# Mutating a minibinder against a bacterial carboxymuconolactone decarboxylase-like domain-containing protein

Target sequence: MKKLSPRELELVSLGAALGSNCVPCIEYHVPAARRAGLTDEEIAEAIRQADKVRQVPANKVLATAEALLRPSEGCGCGSAGASSDSRASSTSTDNAAGCCG

Starting binder, 93 residues: WDEIIERFANGSMDDMERAIEEAAELVSDDPDSIEGLIALGVLFGQQVSSLAPGPSAQEANRAFLSALRDSDDDLDVDDIRREMRSQIRALRS

Backbone model:
Amino acid sequence: MKKLSPRELELVSLGAALGSNCVPCIEYHVPAARRAGLTDEEIAEAIRQADKVRQVPANKVLATAEALLRPSEGCGCGSAGASSDSRASSTSTDNAAGCCG
Amino acid sequence: WDEIIERFANGSMDDMERAIEEAAELVSDDPDSIEGLIALGVLFGQQVSSLAPGPSAQEANRAFLSALRDSDDDLDVDDIRREMRSQIRALRS
């Protein structure tokens, strides 16, 4: 098993602080990373990389929300009187409510 | 790495835990990977934040970081993984 150096432990710690939105953790661990031997430039780069990683799920959530809220281009949902199966009543599992039509 | 982060972004609890385990395996294979160490930390922080309100998630993160700090510097990736799992399980209980 390969032991992690103090530098490596502080890299994990910086990532966890950014991922959990913990301001006190950042206030503690930036100086701690310096004591472990990271330069300010290395710390700034680690923070930039952590920020990129933590943004991926948030960007996916935003993109999903935008897709659901985007005005339908030419989608006249009301035309879906052909909601074929809004009646499929019952346990038809899908809201195959062809809203766009 | 892109695949692991995308799996985490799917947002299911199983996908998030699997992403952390996969990240830990990648770091074990390349413990000098700065990007891997950082990503492992970020995934943990985001998972605790998804399990609990922000103050409770920050408390779990602080407990994890305190456990790392209090050890005698003989930690490996498996020790970090076990502590991450412990904090996640405490939030789920």
């Amino acid at each position: 098993m390969k032991k992690l150096s103090p530098r490596e432990l502080e890299l994990v710690s910086l990532g966890a602080a950014l991922g959990s939105n913990c301001v006190p953790c950042i206030e503690y661990h930036v100086p701690a990373a310096r004591r472990a031997g990271l330069t300010d430039e290395e710390i700034a780069e680690a923070i930039r990389q952590a920020d990129k990683v933590r943004q991926v799920p948030a960007n996916k959530v935003l993109a999903t929300a935008e897709a659901l809220l985007r005005p339908s281009e030419g989608c006249g949902c009301g035309s879906a009187g052909a909601s074929s199966d809004s009646r499929a009543s019952s346990t038809s599992t899908d809201n195959a409510a062809g809203c766009c039509g | 790495w892109d695949e692991i982060i995308e799996r985490f972004a799917n947002g299911s609890m199983d996908d998030m835990e699997r992403a952390i385990e996969e990240a830990a395996e990648l770091v074990s294979d390349d413990p000098d990977s700065i990007e891997g160490l950082i990503a492992l930390g970020v995934l943990f922080g985001q998972q605790v934040s998804s399990l609990a309100p922000g103050p409770s998630a920050q408390e779990a993160n602080r407990a994890f970081l305190s456990a790392l700090r209090d050890s005698d510097d003989d930690l490996d990736v498996d020790d970090i993984r076990r502590e991450m799992r412990s904090q996640i399980r405490a939030l789920r209980s």

Every structure and binding outcome here comes from computation rather than experiment.

## Step 1: V42L and D78G

Following V42L and D78G, the complex is predicted to be about as stable as before, so the starting design remains the incumbent. In binder helix 3, L42 keeps valine's contacts with target G15, A50, V53 and R54 and adds L18 and G19. D78 only grazed target M1, and glycine makes no lasting contact. The site seems to accept a longer aliphatic side chain without rewarding it.

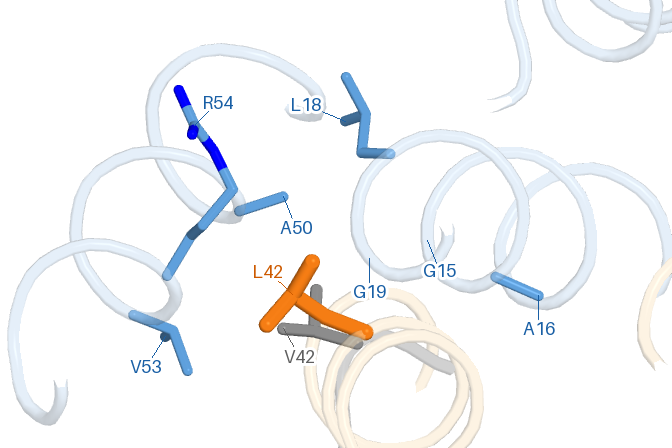
V42L near target G15, L18, G19 and V53, with the old side chain gray, the new one orange and target residues blue. These views use one predicted model apiece and draw its polar contacts as dashes; some don't hold up in repeat predictions, and the text doesn't count them.

## Step 2: F64Y and D78I

Checked in silico, F64Y with D78I looks like a large downgrade. F64, in binder helix 4, rests against target V12, whereas neither Y64 nor I78 holds a contact. Binder P31 and D32 also lose target K2. Tyrosine's hydroxyl may be hard to accommodate beside a nonpolar valine, though D78I could contribute.

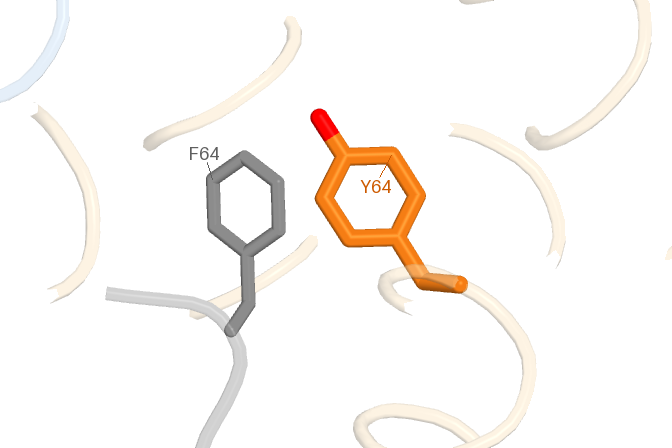
F64Y, with the old binder overlaid on the new pose and no target residue near enough to draw.

## Step 3: I38Y and V42Y

Relative to the incumbent, I38Y and V42Y make the modelled interaction weaker. Y38 trades target L11 for G15, while Y42 adds L18, G19 and a backbone hydrogen bond to G15. Binder Q46, however, loses its hold on target R54. Two aromatic rings may crowd a surface built around target G15, A46 and A50.

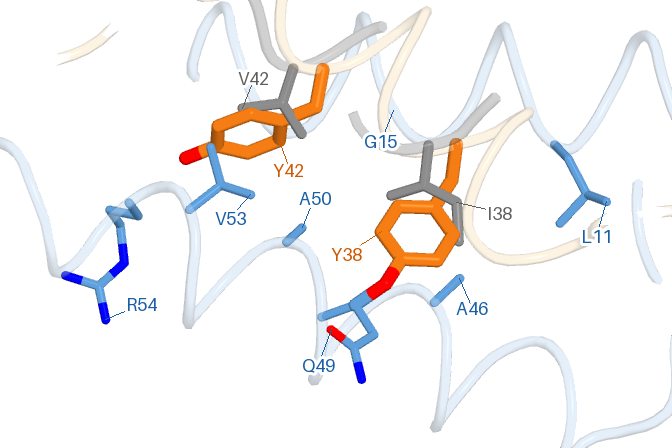
I38Y and V42Y among target L11, G15, A46, A50 and R54.

## Step 4: E35I, G41T and V77I

Predicted binding after E35I, G41T and V77I is worse than the incumbent's. I35 settles against target Q49, but I77 loses valine's contact with target L4. T41 touches target V12 and A16 and hydrogen-bonds to the V12 backbone, replacing glycine's backbone bond to A16. A branched side chain may obstruct the close approach that glycine allows.

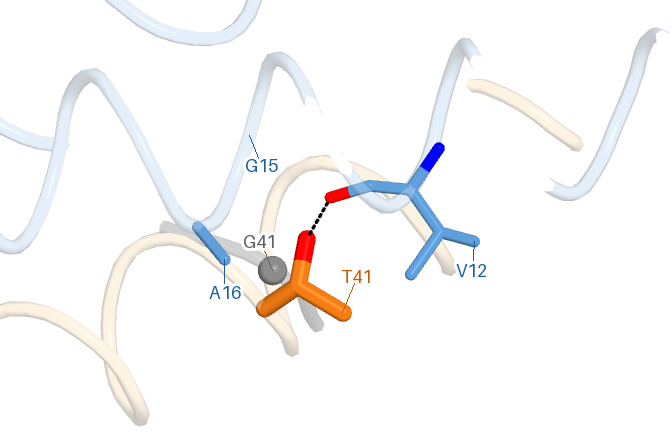
G41T beside target V12, G15 and A16.

## Step 5: Q46M and N61V

In the computational screen, Q46M with N61V is predicted to strengthen binding, and this design becomes the incumbent. M46 gives up a hydrogen bond to the target R54 backbone, keeps its other contacts with G19 and R54, and reaches P57. V61 stays against target A16 without asparagine's hydrogen bond to S20. Nonpolar side chains may suit these spots better than amides, which are costly to strip of water, but neither mutation is tested alone.

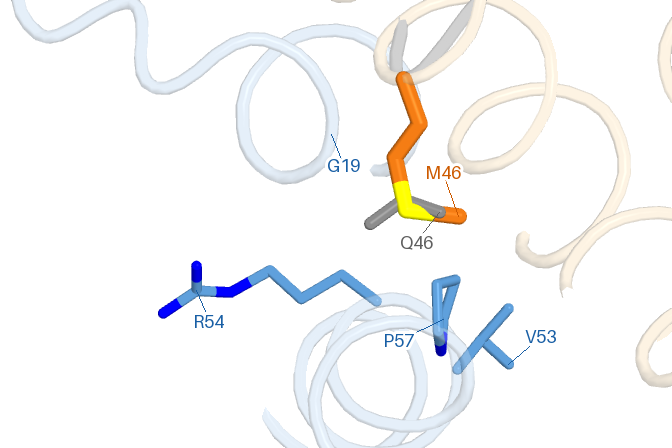
Q46M with target G19, V53, R54 and P57.

## Step 6: G45S and V77L

Following G45S and V77L, the modelled complex is less stable. S45 hydrogen-bonds to the backbone of target A16 and S20, but binder G41 and M46 lose their backbone bonds to target A16 and G19. Even serine may wedge the helices apart. L77 gains a backbone bond to target K2 and, like I77, loses L4.

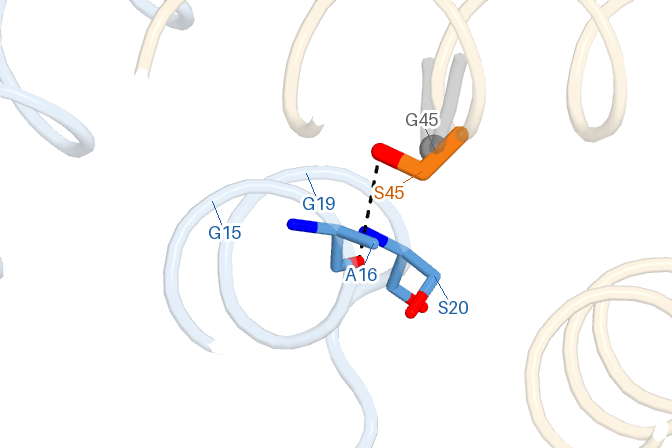
G45S facing target G15, A16, G19 and S20.

## Step 7: I38T, V48A and D74P

Checked in silico, I38T, V48A and D74P look like an upgrade, and all three carry forward. T38 releases target L11 but keeps A46, Q49 and A50, while binder I34 gains target E42 and A46. The smaller threonine may let helix 3 settle closer. Position 48 has no lasting contact either way. P74 still touches target K3, losing a backbone hydrogen bond but perhaps stiffening its loop. The credit cannot be divided.

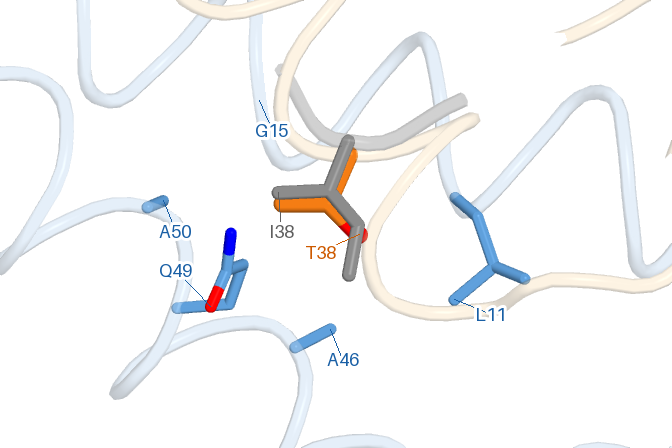
I38T near target L11, G15, A46, Q49 and A50.

## Step 8: A9I and E35D

Against the incumbent, A9I and E35D weaken the predicted interaction. In binder helix 1, I9 adds target V56 to alanine's P57 and K60, but binder F8 loses target P57 and M46 loses V53. The extra bulk may displace its neighbors. D35 gains a backbone hydrogen bond with target Q49 yet keeps a negative charge near target E45.

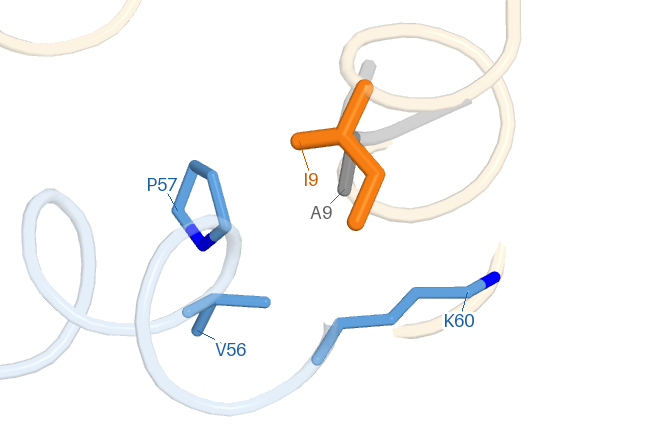
A9I against target V56, P57 and K60.

## Step 9: I5S, N10H and I34R

Computed binding after I5S, N10H and I34R is far worse than the incumbent's. S5 keeps target V56 but loses V53, and H10 lacks asparagine's hydrogen bond to target K60. R34 forms a salt bridge with target E42 while letting go of E45 and A46. One new charge pair apparently cannot offset these losses.

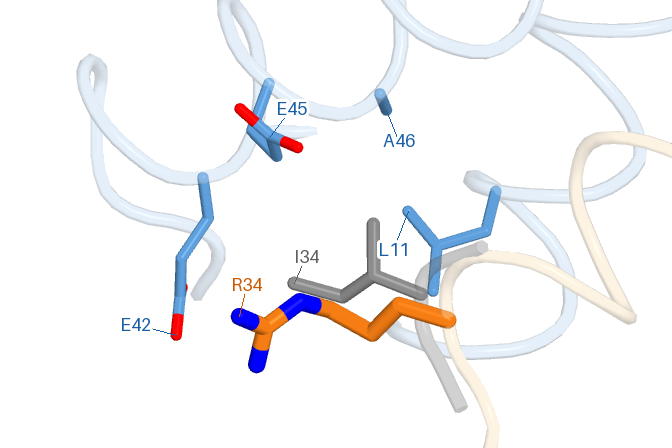
I34R among target L11, E42, E45 and A46.

## Step 10: I5P, R62Q and L65I

I5P, R62Q and L65I are predicted to weaken binding. P5 retains target V53 and V56, although proline can distort a helix. Position 62 shifts from target P24 to C25, and position 65 from C25 to H29 while keeping S13. Binder V61 and L68 lose target S20 and L9, respectively, suggesting that helix 4 sits less snugly.

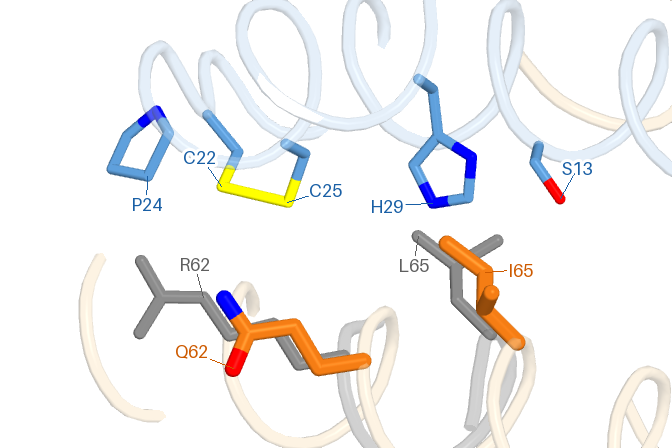
R62Q and L65I near target S13, P24, C25 and H29.

## Step 11: I5V and I34L

Following I5V and I34L, predicted stability is about equal, and the incumbent stays. V5 still meets target V53 and V56, and L34 still meets target L11, E42, E45 and A46. Both positions seem to tolerate a similar aliphatic side chain.

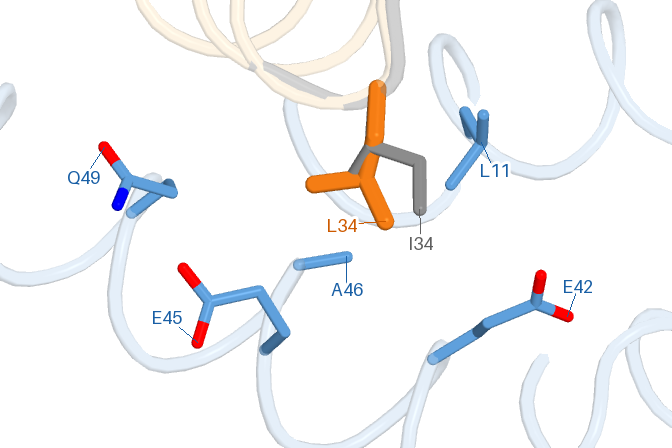
I34L with target L11, E42, E45 and A46.

## Step 12: D32R and Q58N

Checked in silico, D32R with Q58N looks like a wash, and neither is kept. In a binder loop, R32 turns a like-charge encounter with target E8 into a salt bridge. The shorter N58 keeps target C22 but loses hydrogen bonds to the S20 and N21 backbone. The effects may cancel, or both may be small.

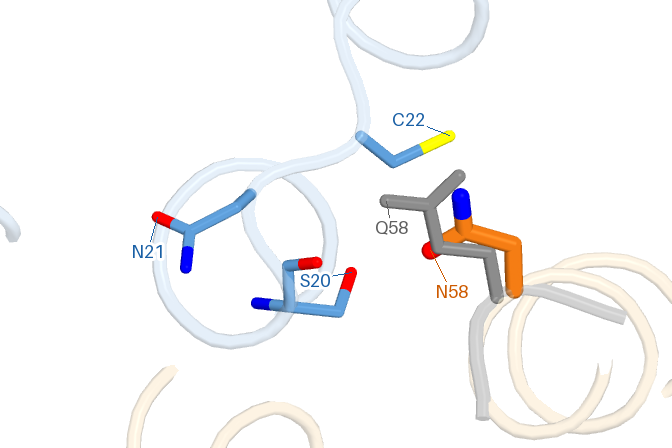
Q58N beside target S20, N21 and C22.

## Step 13: V42T and L65T

Relative to the incumbent, V42T and L65T make the modelled interaction stronger, and both carry forward. T42 keeps all of valine's contacts and adds a hydrogen bond to the target G15 backbone. T65 keeps target S13, leaves C25 and hydrogen-bonds to H29, which I65 only touched. Threonine plausibly works by offering a hydroxyl to a nearby partner without adding bulk, though either mutation could dominate.

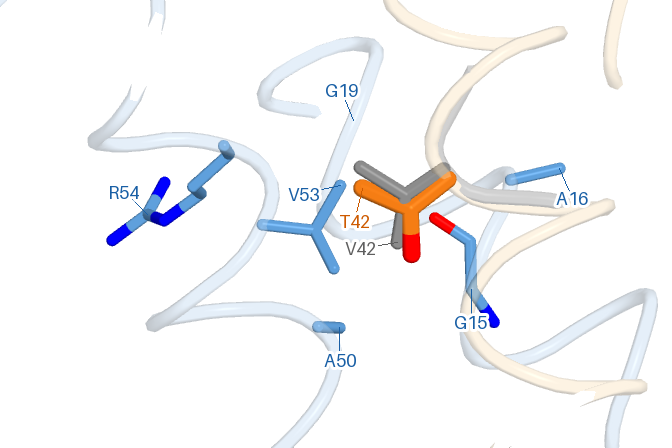
V42T among target G15, A50, V53 and R54.

## Step 14: N10D and R62M

Predicted binding after N10D and R62M falls below the incumbent's. D10 converts the hydrogen bond with target K60 into a salt bridge, and M62 lies against target C25, which arginine only brushed. Both look like gains, so the contacts do not explain the result.

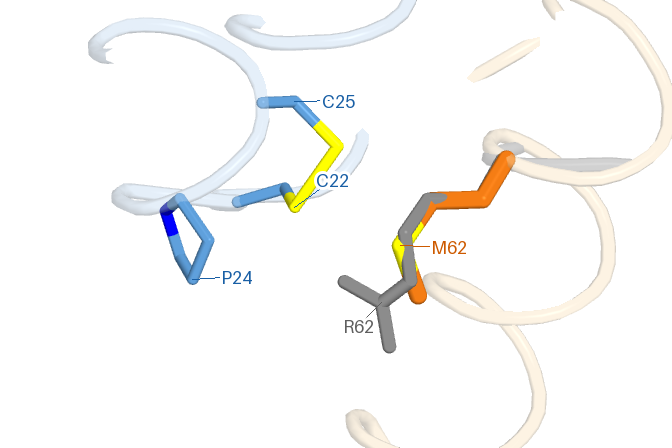
R62M near target C22, P24 and C25.

## Step 15: L26V and S49Q

In the screen, L26V with S49Q is predicted to weaken binding. Position 26, in binder helix 2, makes no lasting target contact before or after. Q49 leans on target S20, which serine hardly reached, and binder Q58 loses its hydrogen bond to the S20 backbone. The longer side chain may intrude on that bond.

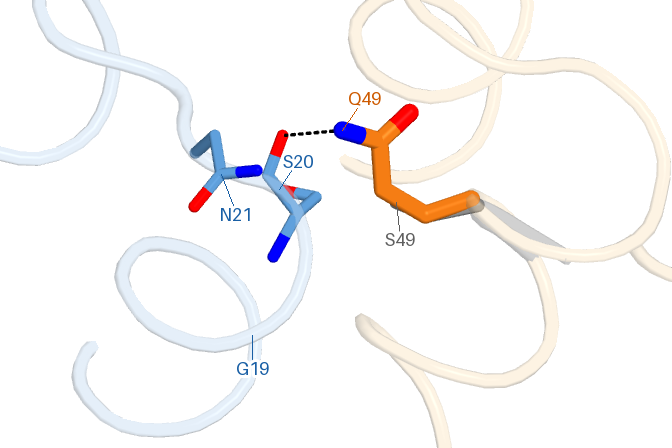
S49Q beside target G19, S20 and N21.

## Step 16: N10D and E25R

Following N10D and E25R, the computed complex is less stable. Position 25 stays off the interface. D10 again pairs with target K60, while binder F8, A9 and T42 lose target P57, V56 and R54, respectively. Two setbacks with different companions cast suspicion on aspartate, without isolating it.

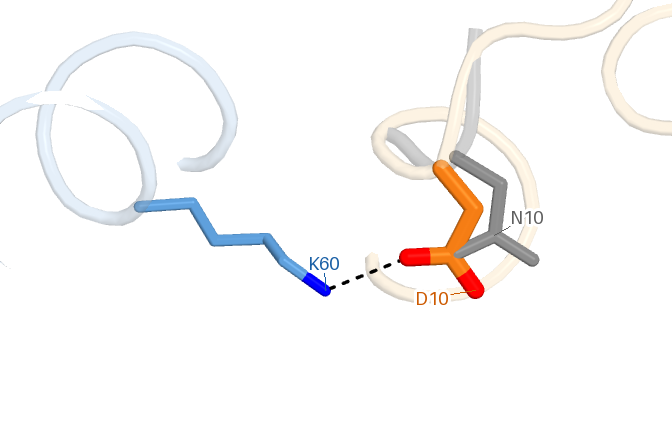
N10D with target K60.

## Step 17: N10Q and S49Q

Checked in silico, N10Q with S49Q looks like a downgrade. Q10 loses the hydrogen bond and only skims target K60. Binder Q49 again touches target S20, and binder Q58 again loses its bond there, which supports the idea of crowding.

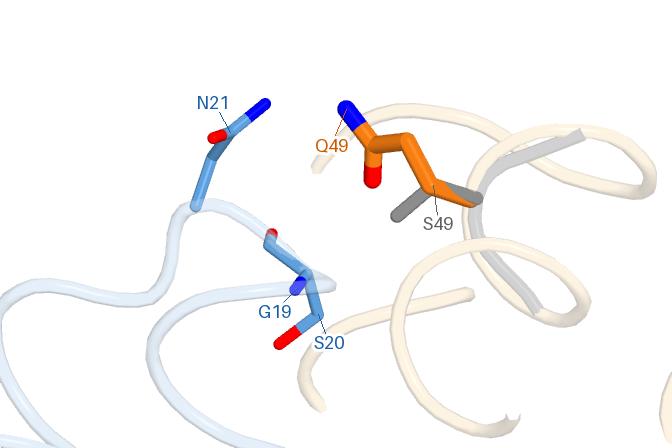
S49Q next to target G19, S20 and N21.

## Step 18: I5Q, A39P and F44M

Against the incumbent, I5Q, A39P and F44M make the predicted interaction much weaker. Q5, like S5, keeps target V56 but loses V53. M44 loses phenylalanine's faint contact with target A16. P39 touches target V53, but binder E35 and T38 both lose target Q49, perhaps because proline bends helix 3.

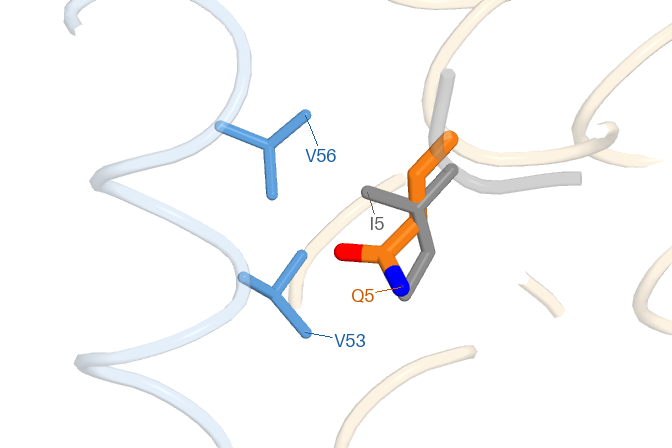
I5Q near target V53 and V56.

## The resulting design

The best design comes from step 13. It carries I38T, V42T, Q46M, V48A, N61V, L65T and D74P, and is predicted to bind far better than the start, with a confidently modelled interface.

Final sequence: WDEIIERFANGSMDDMERAIEEAAELVSDDPDSIEGLTALGTLFGMQASSLAPGPSAQEAVRAFTSALRDSDDPLDVDDIRREMRSQIRALRS

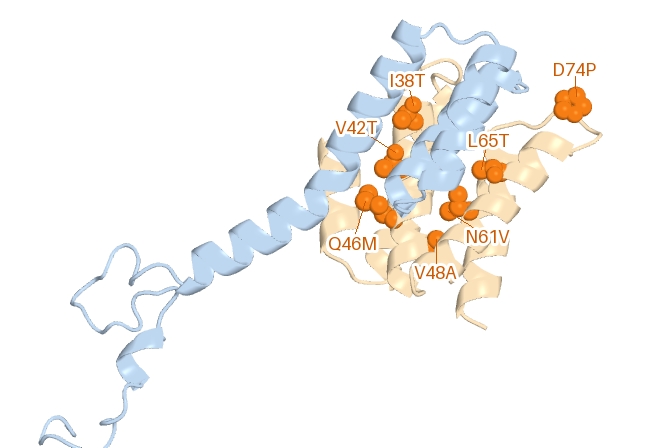
The final complex, with the target pale blue, the binder pale orange and side chains that differ from the start as orange spheres.

## What this target wants from a binder

These preferences are inferred from mutations made in groups. The predictions favor a binder whose helix 3 lies close against target G15, A16, G19, A50 and V53. That means glycine at binder positions 41 and 45, compact threonines at 38 and 42, methionine at 46 reaching target P57, and isoleucine or leucine at 34 against target L11.

In binder helix 1, they favor isoleucine or valine at 5 for target V53 and V56, alanine at 9, and asparagine at 10 for target K60. In helix 4, they favor Q58 bonding to the backbone of target S20 and N21, V61 on target A16, F64 on target V12, and T65 bonding to target H29. Binder V77 keeps a contact with target L4 that both larger replacements lose.

The predictions argue against tyrosines at binder positions 38, 42 and 64, added bulk at 9, 41, 45 and 49, polar residues at 5, and prolines at 5 and 39. They also give no reason to chase salt bridges, since none introduced at binder position 10, 32 or 34 comes with better predicted binding.